The target was a DsrE family protein from Sphingosinicellaceae.

Target sequence: MPGLLLIVTDTGGERFNAAMELAAATAALGRPVALLLRGPAILDLARKPVADALSTLHELGAHIAACQTAMATHHLAADQLPDGVEPLGMIAFLSGRSDWQTLLI

Starting binder sequence: SKKKKSSEELLQEIRIKMLEKMEYLFNKNKKKFEKFVKKIKKSINDKEKLVEFLLEEFDIDEDVYEKLLELYEELKKSPKKAIKYFKLLFLLSQ

Backbone model:
Amino acid sequence: MPGLLLIVTDTGGERFNAAMELAAATAALGRPVALLLRGPAILDLARKPVADALSTLHELGAHIAACQTAMATHHLAADQLPDGVEPLGMIAFLSGRSDWQTLLI
Amino acid sequence: SKKKKSSEELLQEIRIKMLEKMEYLFNKNKKKFEKFVKKIKKSINDKEKLVEFLLEEFDIDEDVYEKLLELYEELKKSPKKAIKYFKLLFLLSQ
Repeated sequence: MPGLLLIVTDTGGERFNAAMELAAATAALGRPVALLLRGPAILDLARKPVADALSTLHELGAHIAACQTAMATHHLAADQLPDGVEPLGMIAFLSGRSDWQTLLI
Repeated sequence: SKKKKSSEELLQEIRIKMLEKMEYLFNKNKKKFEKFVKKIKKSINDKEKLVEFLLEEFDIDEDVYEKLLELYEELKKSPKKAIKYFKLLFLLSQ
């Protein structure tokens, strides 16, 4: 079943909130959801409101990933990731999801 | 000539009804929303109670009772996910 794939560049403002609402509704309706934070956006995982929202989305069944390239660039170790967020490269994240609806936030 | 619903169709119907009901309550009457969540929590860990709650709440024909009992593990995910969805909406409004 094709799912919803989100690539997050910015966790500030209403675009992120709308994307989270859309992703959560999509997951609650039974569609697969995958979300990757890339670039400097991974630094926002240290912010409690962002971490809490992503944890809740993960509890809804979404796959949440932090881009491994971004982690290397910003010196973020895997054990610093919130529960439910896995380190994953962009290629691995996209693999098997080529027919998914993709949103760049 | 009424077509028999598949398990997937029945689960999806209940998912949608649950979400629409809770969305209405969440937006119109937070006290009733909280009472509805308490009813879910009282029923969700007993398959007979959960199925009876859902049939009554959503006016679903009792002819699917045994089928819903067989689907309990998938069925209980619907109210759990709905509660988590509205938790997320609340967090985003902070």

All structures and binding outcomes reported here were predicted by computation, and none was measured.

The binder mutation Lys84Leu, in helix 4, appeared to improve predicted binding, and the variant became the parent, the design on which further mutations were made. Both side chains lay against target Glu59 and Leu60, but leucine presumably offered Leu60 a better hydrophobic partner. Nearby, binder Lys87 gained a contact with target Thr56 and a salt bridge to Glu59.

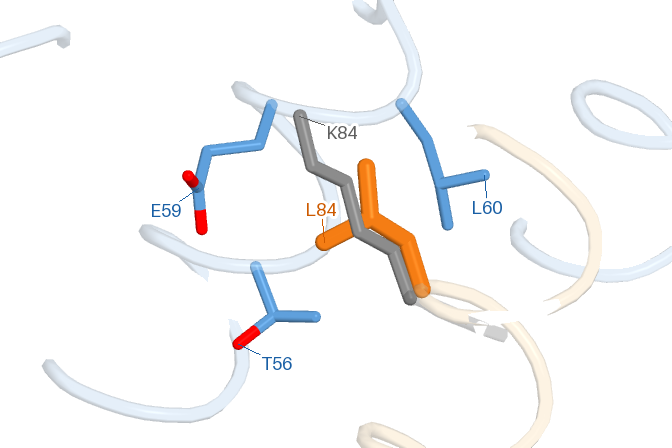
Lys84Leu beside target Thr56, Glu59 and Leu60, with the old side chain in gray, the new one in orange and target residues in blue. Here and below, any dashes link polar atoms that lie close in one sampled model; some don't hold up in repeat predictions, and the text doesn't count them.

In terms of predicted binding, Leu88Arg made the binder far inferior to the parent. Leu88, in helix 4, had rested in a largely nonpolar patch formed by target Met20, Ala24, Ala53, Thr56 and Leu57. With arginine, the binder could not be placed reliably on the target, probably because this patch could accommodate neither the length of the side chain nor its charge.

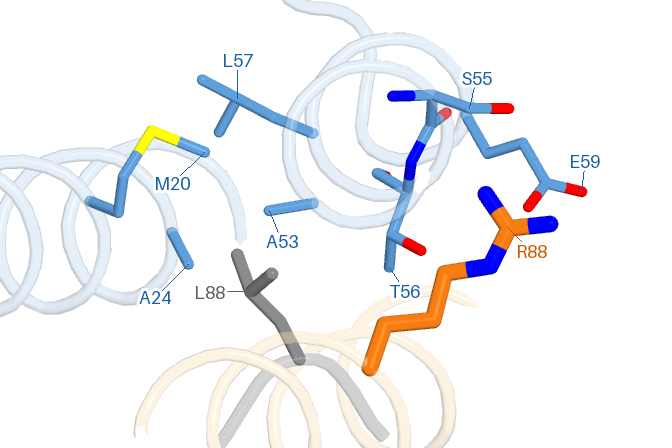
Leu88Arg, overlaid on the parent's pose, with target Met20, Ala24, Ala53, Ser55, Thr56, Leu57 and Glu59.

Modelled engagement of the target waned with Arg15Gly. Arg15 had reached from helix 1 to the target loop at Leu29 and Gly30. Glycine made no lasting contact, and the hydrogen bond from binder Gln12 to the Leu29 backbone also disappeared. The arginine side chain may therefore have helped to hold this part of helix 1 against the loop.

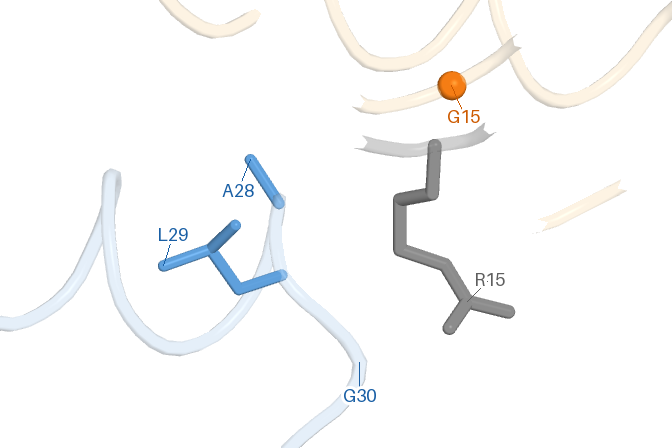
Arg15Gly beside target Ala28, Leu29 and Gly30.

The pair Ser7Asp and Ile83Val appeared neutral for predicted binding and was not retained. Neither position, in helices 1 and 4 respectively, touched the target consistently before or after mutation, which probably explains why the added charge and the smaller side chain were tolerated.

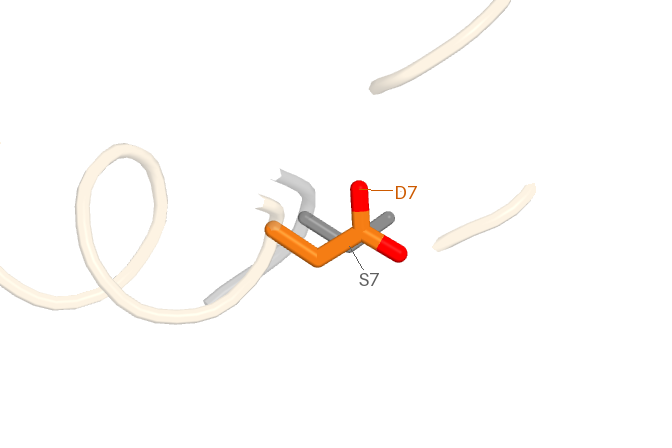
Ser7Asp, with no target residue close enough to be drawn.

As a predicted binder, the Arg15Tyr variant was inferior to the parent. Tyrosine formed a hydrogen bond to the backbone of target Ala28 but gave up the contacts of arginine with Leu29 and Gly30. Binder Gln12 again lost its hydrogen bond, and binder Leu19 left Ala28 and Leu29. The rigid ring apparently could not substitute for a long, flexible side chain at this loop.

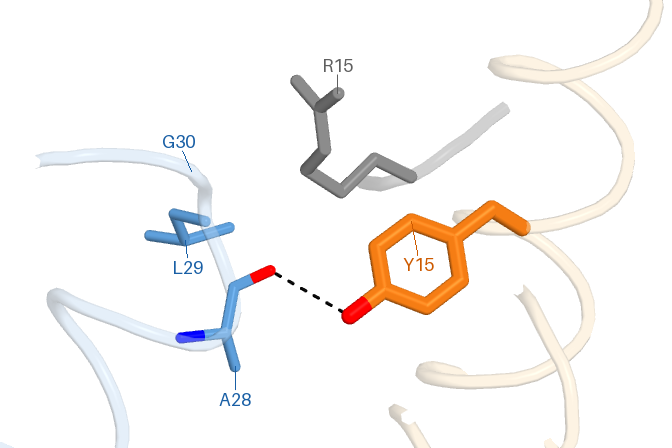
Arg15Tyr beside target Ala28, Leu29 and Gly30.

Computed engagement weakened with Leu84Val. Valine still touched target Glu59 and Leu60, although farther along helix 4, binder Leu92 lost its contact with target Asn17. Hydrophobicity alone thus seemed insufficient at position 84. Valine is shorter than leucine and less favorable in a helix, and either property could have altered how helix 4 sat.

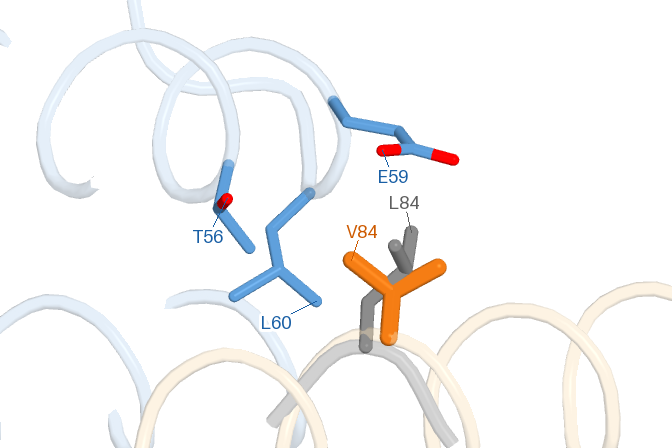
Leu84Val beside target Thr56, Glu59 and Leu60.

Together, Gln12Leu and Leu84Tyr appeared to impair predicted binding. Leucine at position 12 could not form the side-chain hydrogen bond to the backbone of target Leu29 and only grazed that residue. Tyr84 kept Glu59 and Leu60 and also reached Thr56, but the salt bridge between binder Lys87 and target Glu59 was lost. Either mutation could have been responsible.

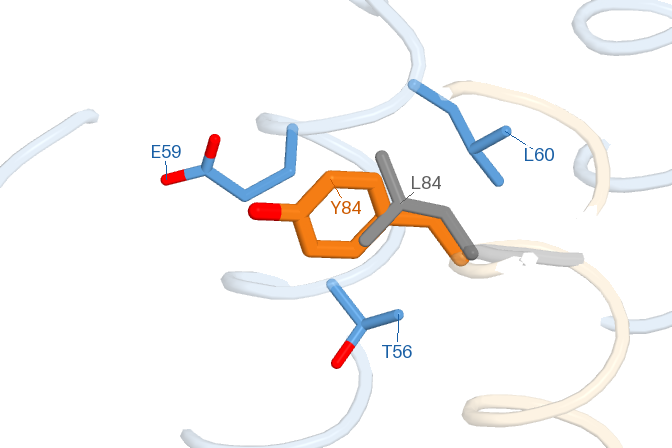
Leu84Tyr beside target Thr56, Glu59 and Leu60.

In predicted binding, the variant carrying Leu69Lys and Leu91Ile was superior to the parent and replaced it. Both positions lay in helix 4, but residue 69 had no regular contact with the target in either form. Leu91 had touched target Asp52, whereas isoleucine also reached Ala53, perhaps because its branch lies closer to the backbone. This comparison did not separate the contributions of the two mutations.

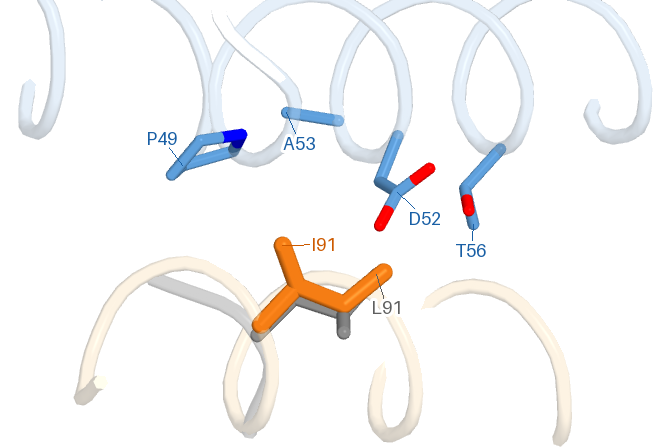
Leu91Ile beside target Pro49, Asp52, Ala53 and Thr56.

Modelled engagement intensified with Leu89Lys, which was carried forward. Leu89, in helix 4, had placed a nonpolar side chain against the acidic target residue Glu21. Lysine preserved that contact and added a salt bridge, so the gain most likely came from supplying a complementary charge.

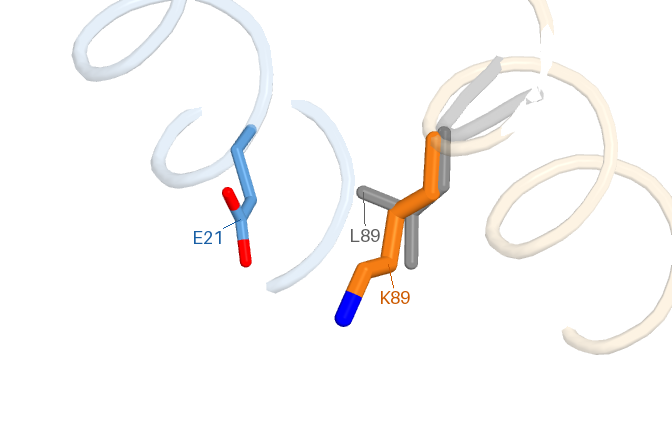
Leu89Lys beside target Glu21.

Leu92Tyr appeared to harm predicted binding severely. Near the end of helix 4, tyrosine retained the contacts of leucine with target Asn17 and Met20 and extended to Ala53. However, binder Lys87 lost both Thr56 and its salt bridge to Glu59, and binder Leu88 lost Leu57. The larger ring may have displaced the helix, at a cost that far exceeded any local gain.

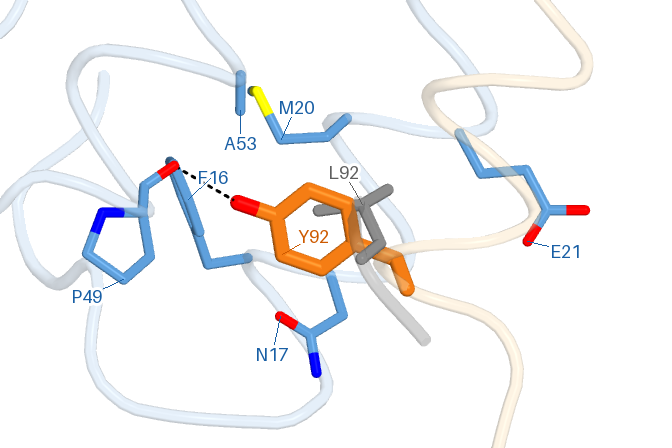
Leu92Tyr among target Phe16, Asn17, Met20, Glu21, Pro49 and Ala53.

The reversion Leu84Lys left the binder inferior to the parent in predicted binding. In this parent, Leu84 touched target Thr56 as well as Glu59 and Leu60. Lysine lost Thr56 and formed its own salt bridge to Glu59, while binder Lys87 lost that pairing and binder Lys81 lost target Ala28. The two lysines at 84 and 87 may have competed for the same carboxylate, so that the new bridge did not repay the loss of hydrophobic packing.

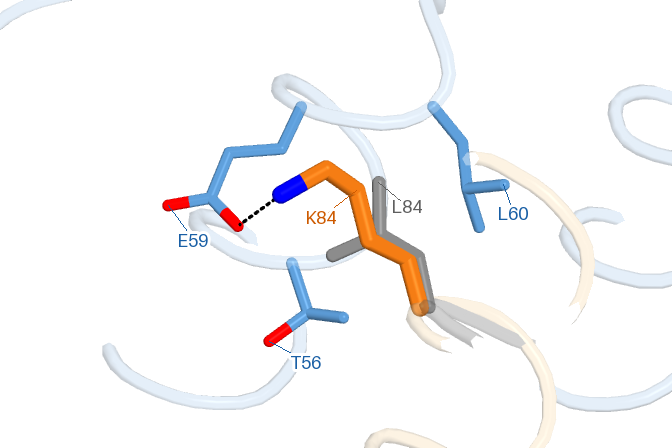
Leu84Lys beside target Thr56, Glu59 and Leu60.

Computed engagement fell sharply with the double reversion Leu84Lys and Ile91Leu. Lys84 again lost target Thr56, this time without bridging to Glu59, and Leu91 kept Asp52 but lost Ala53. Binder Lys81 left Ala28, and binder Lys87 left both Thr56 and Glu59. The decline was larger than with Leu84Lys alone on the same parent, which suggested that isoleucine at position 91 made a contribution of its own.

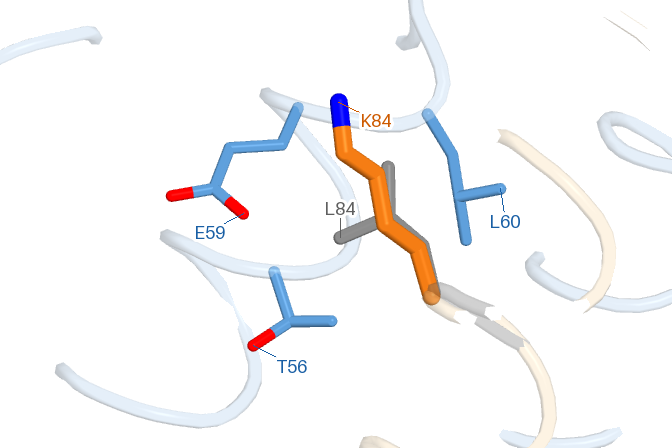
Leu84Lys in the double variant, beside target Thr56, Glu59 and Leu60.

Arg15Glu appeared to reduce predicted binding. Arginine had rested against target Leu29, whereas glutamate only brushed Ala28 and Leu29. Binder Lys81 gained a hydrogen bond to the Ala28 backbone, but Gln12 lost its bond to Leu29, as it had with glycine and tyrosine. The common outcome of three dissimilar substitutions suggested that the loop suited arginine's combination of length, flexibility and positive charge.

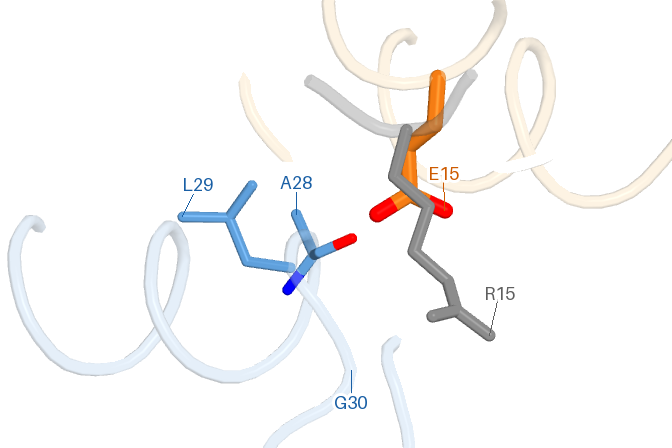
Arg15Glu beside target Ala28, Leu29 and Gly30.

In terms of predicted binding, Glu23Met with Phe58Leu made the binder superior to the parent, and both mutations were kept. Neither position, in helices 1 and 3 respectively, was in sustained contact with the target before or after, so the contacts did not explain the gain. An effect on the binder's own packing was possible, but it could not be assigned to either mutation.

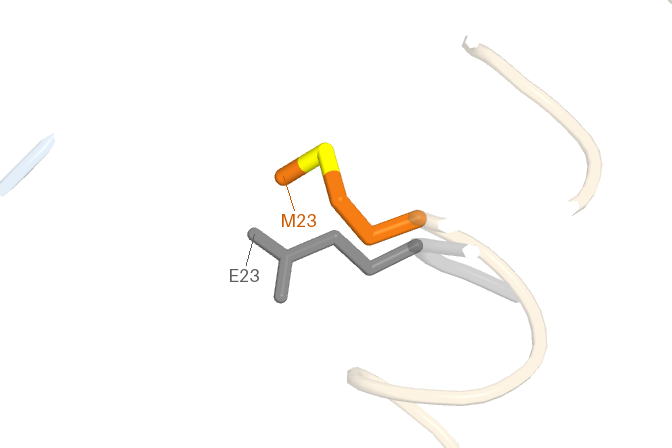
Glu23Met, with no target residue near enough to be shown.

Modelled engagement waned with Tyr85Glu. Tyr85, in helix 4, had hydrogen-bonded to target Glu21 and lain across Glu21, Ala24 and Ala25. Glutamate instead touched Ala28 and Leu60, and the surrounding contacts shifted. Binder Arg15 moved from Leu29 and Gly30 to Ala28, Leu19 lost Ala28, Lys81 bonded to the Ala28 backbone, and Leu88 gained Ala53. A carboxylate was probably repelled by Glu21 and could not cover the alanines as the ring had.

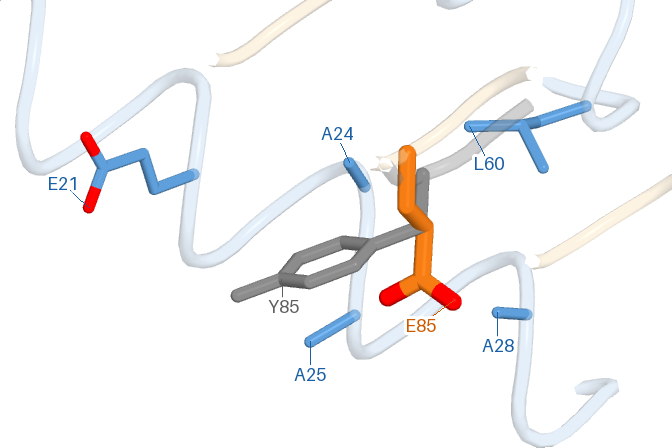
Tyr85Glu among target Glu21, Ala24, Ala25, Ala28 and Leu60.

Leu54Val appeared to leave predicted binding about the same and was not adopted. This helix 3 position made no persistent contact with the target as either residue, and the binder seemed to tolerate the smaller hydrophobic side chain.

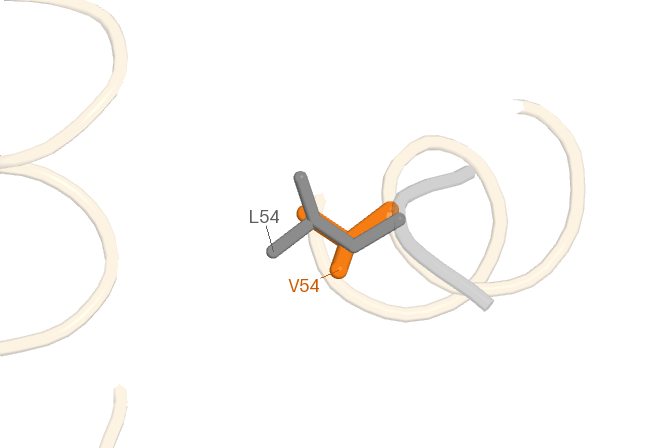
Leu54Val, with no target residue close enough to be drawn.

As a predicted binder, the Leu10Val variant was on par with the parent, which was retained. Although residue 10 shared helix 1 with Arg15 and Leu19, neither leucine nor valine there engaged the target consistently, so shortening it removed no interface packing.

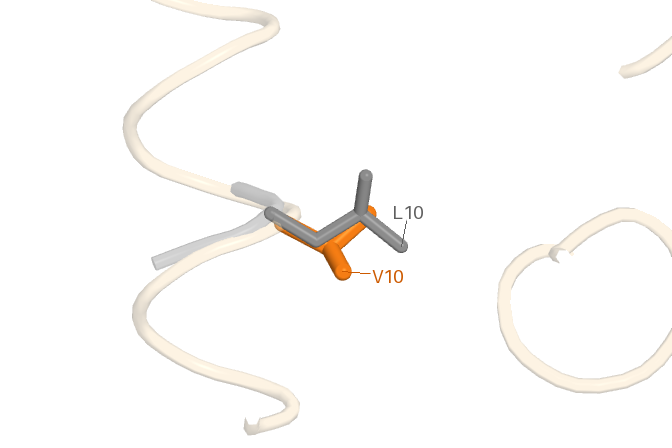
Leu10Val, with no target residue near enough to be shown.

Computed engagement diminished with Ile91Met and Leu92Ser. Methionine kept target Asp52 but lost Ala53, as leucine had at this position. Serine lost Met20 and remained only marginally in touch with Asn17. Both mutations thinned the nonpolar packing at the end of helix 4, a plausible cause of the decline, although their shares could not be distinguished.

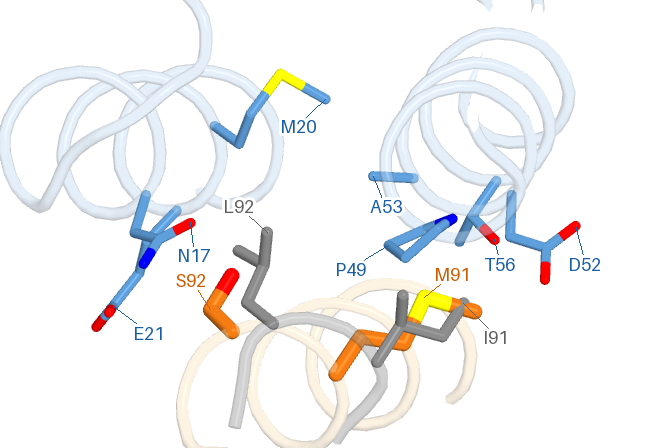
Ile91Met and Leu92Ser among target Asn17, Met20, Glu21, Pro49, Asp52, Ala53 and Thr56.

The best design overall was the variant that introduced Glu23Met and Phe58Leu, which also carried Leu69Lys, Lys84Leu, Leu89Lys and Leu91Ile. It was predicted to bind far better than the starting design, and its interface was modelled with confidence.

Final binder sequence: SKKKKSSEELLQEIRIKMLEKMMYLFNKNKKKFEKFVKKIKKSINDKEKLVEFLLEELDIDEDVYEKLKELYEELKKSPKKAILYFKLKFILSQ

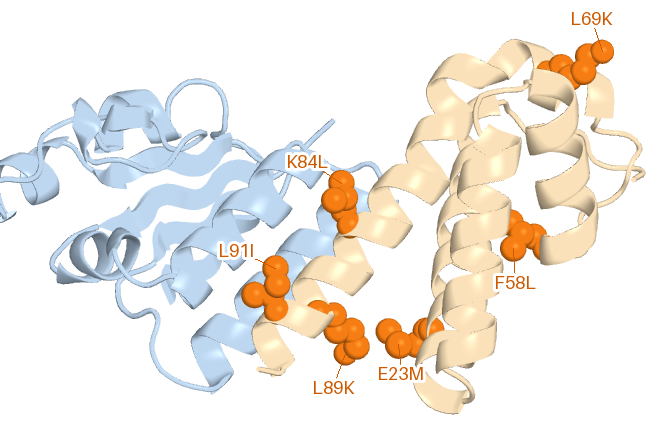
The final complex, with the target in pale blue, the binder in pale orange and side chains that differ from the starting design as orange spheres.

Taken together, the predictions favored a binder that laid closely fitted hydrophobic side chains from helix 4 across the target's helical surface. Leu88 covered target Met20, Ala24, Thr56 and Leu57, while Leu84 met Thr56, Glu59 and Leu60, and Leu92 met Asn17 and Met20. Isoleucine was preferred at position 91, where it reached Ala53 as well as Asp52. Position 85 favored tyrosine, whose ring could cover Ala24 and Ala25 while its hydroxyl bonded to Glu21.

Positive charge was favored beside the target's acidic residues, with binder Lys89 paired to Glu21 and Lys87 to Glu59. Binder Lys81 lay against Ala28 and Leu60, though it was never varied. From helix 1, the predictions favored arginine at position 15 against the Leu29 and Gly30 loop, accompanied by Leu19 against Ala28 and Leu29.

The predictions most strongly disfavored arginine in the nonpolar site at position 88, a bulky ring at position 92, and the combined loss of Leu84 and Ile91. They also disfavored lysine or valine at position 84, glutamate at position 85, and each replacement tried for Arg15. A new hydrogen bond, salt bridge or contact was not enough when neighboring interactions were lost with it. Mutations away from the interface were mostly neutral, although one such pair improved predicted binding for reasons the contacts did not reveal.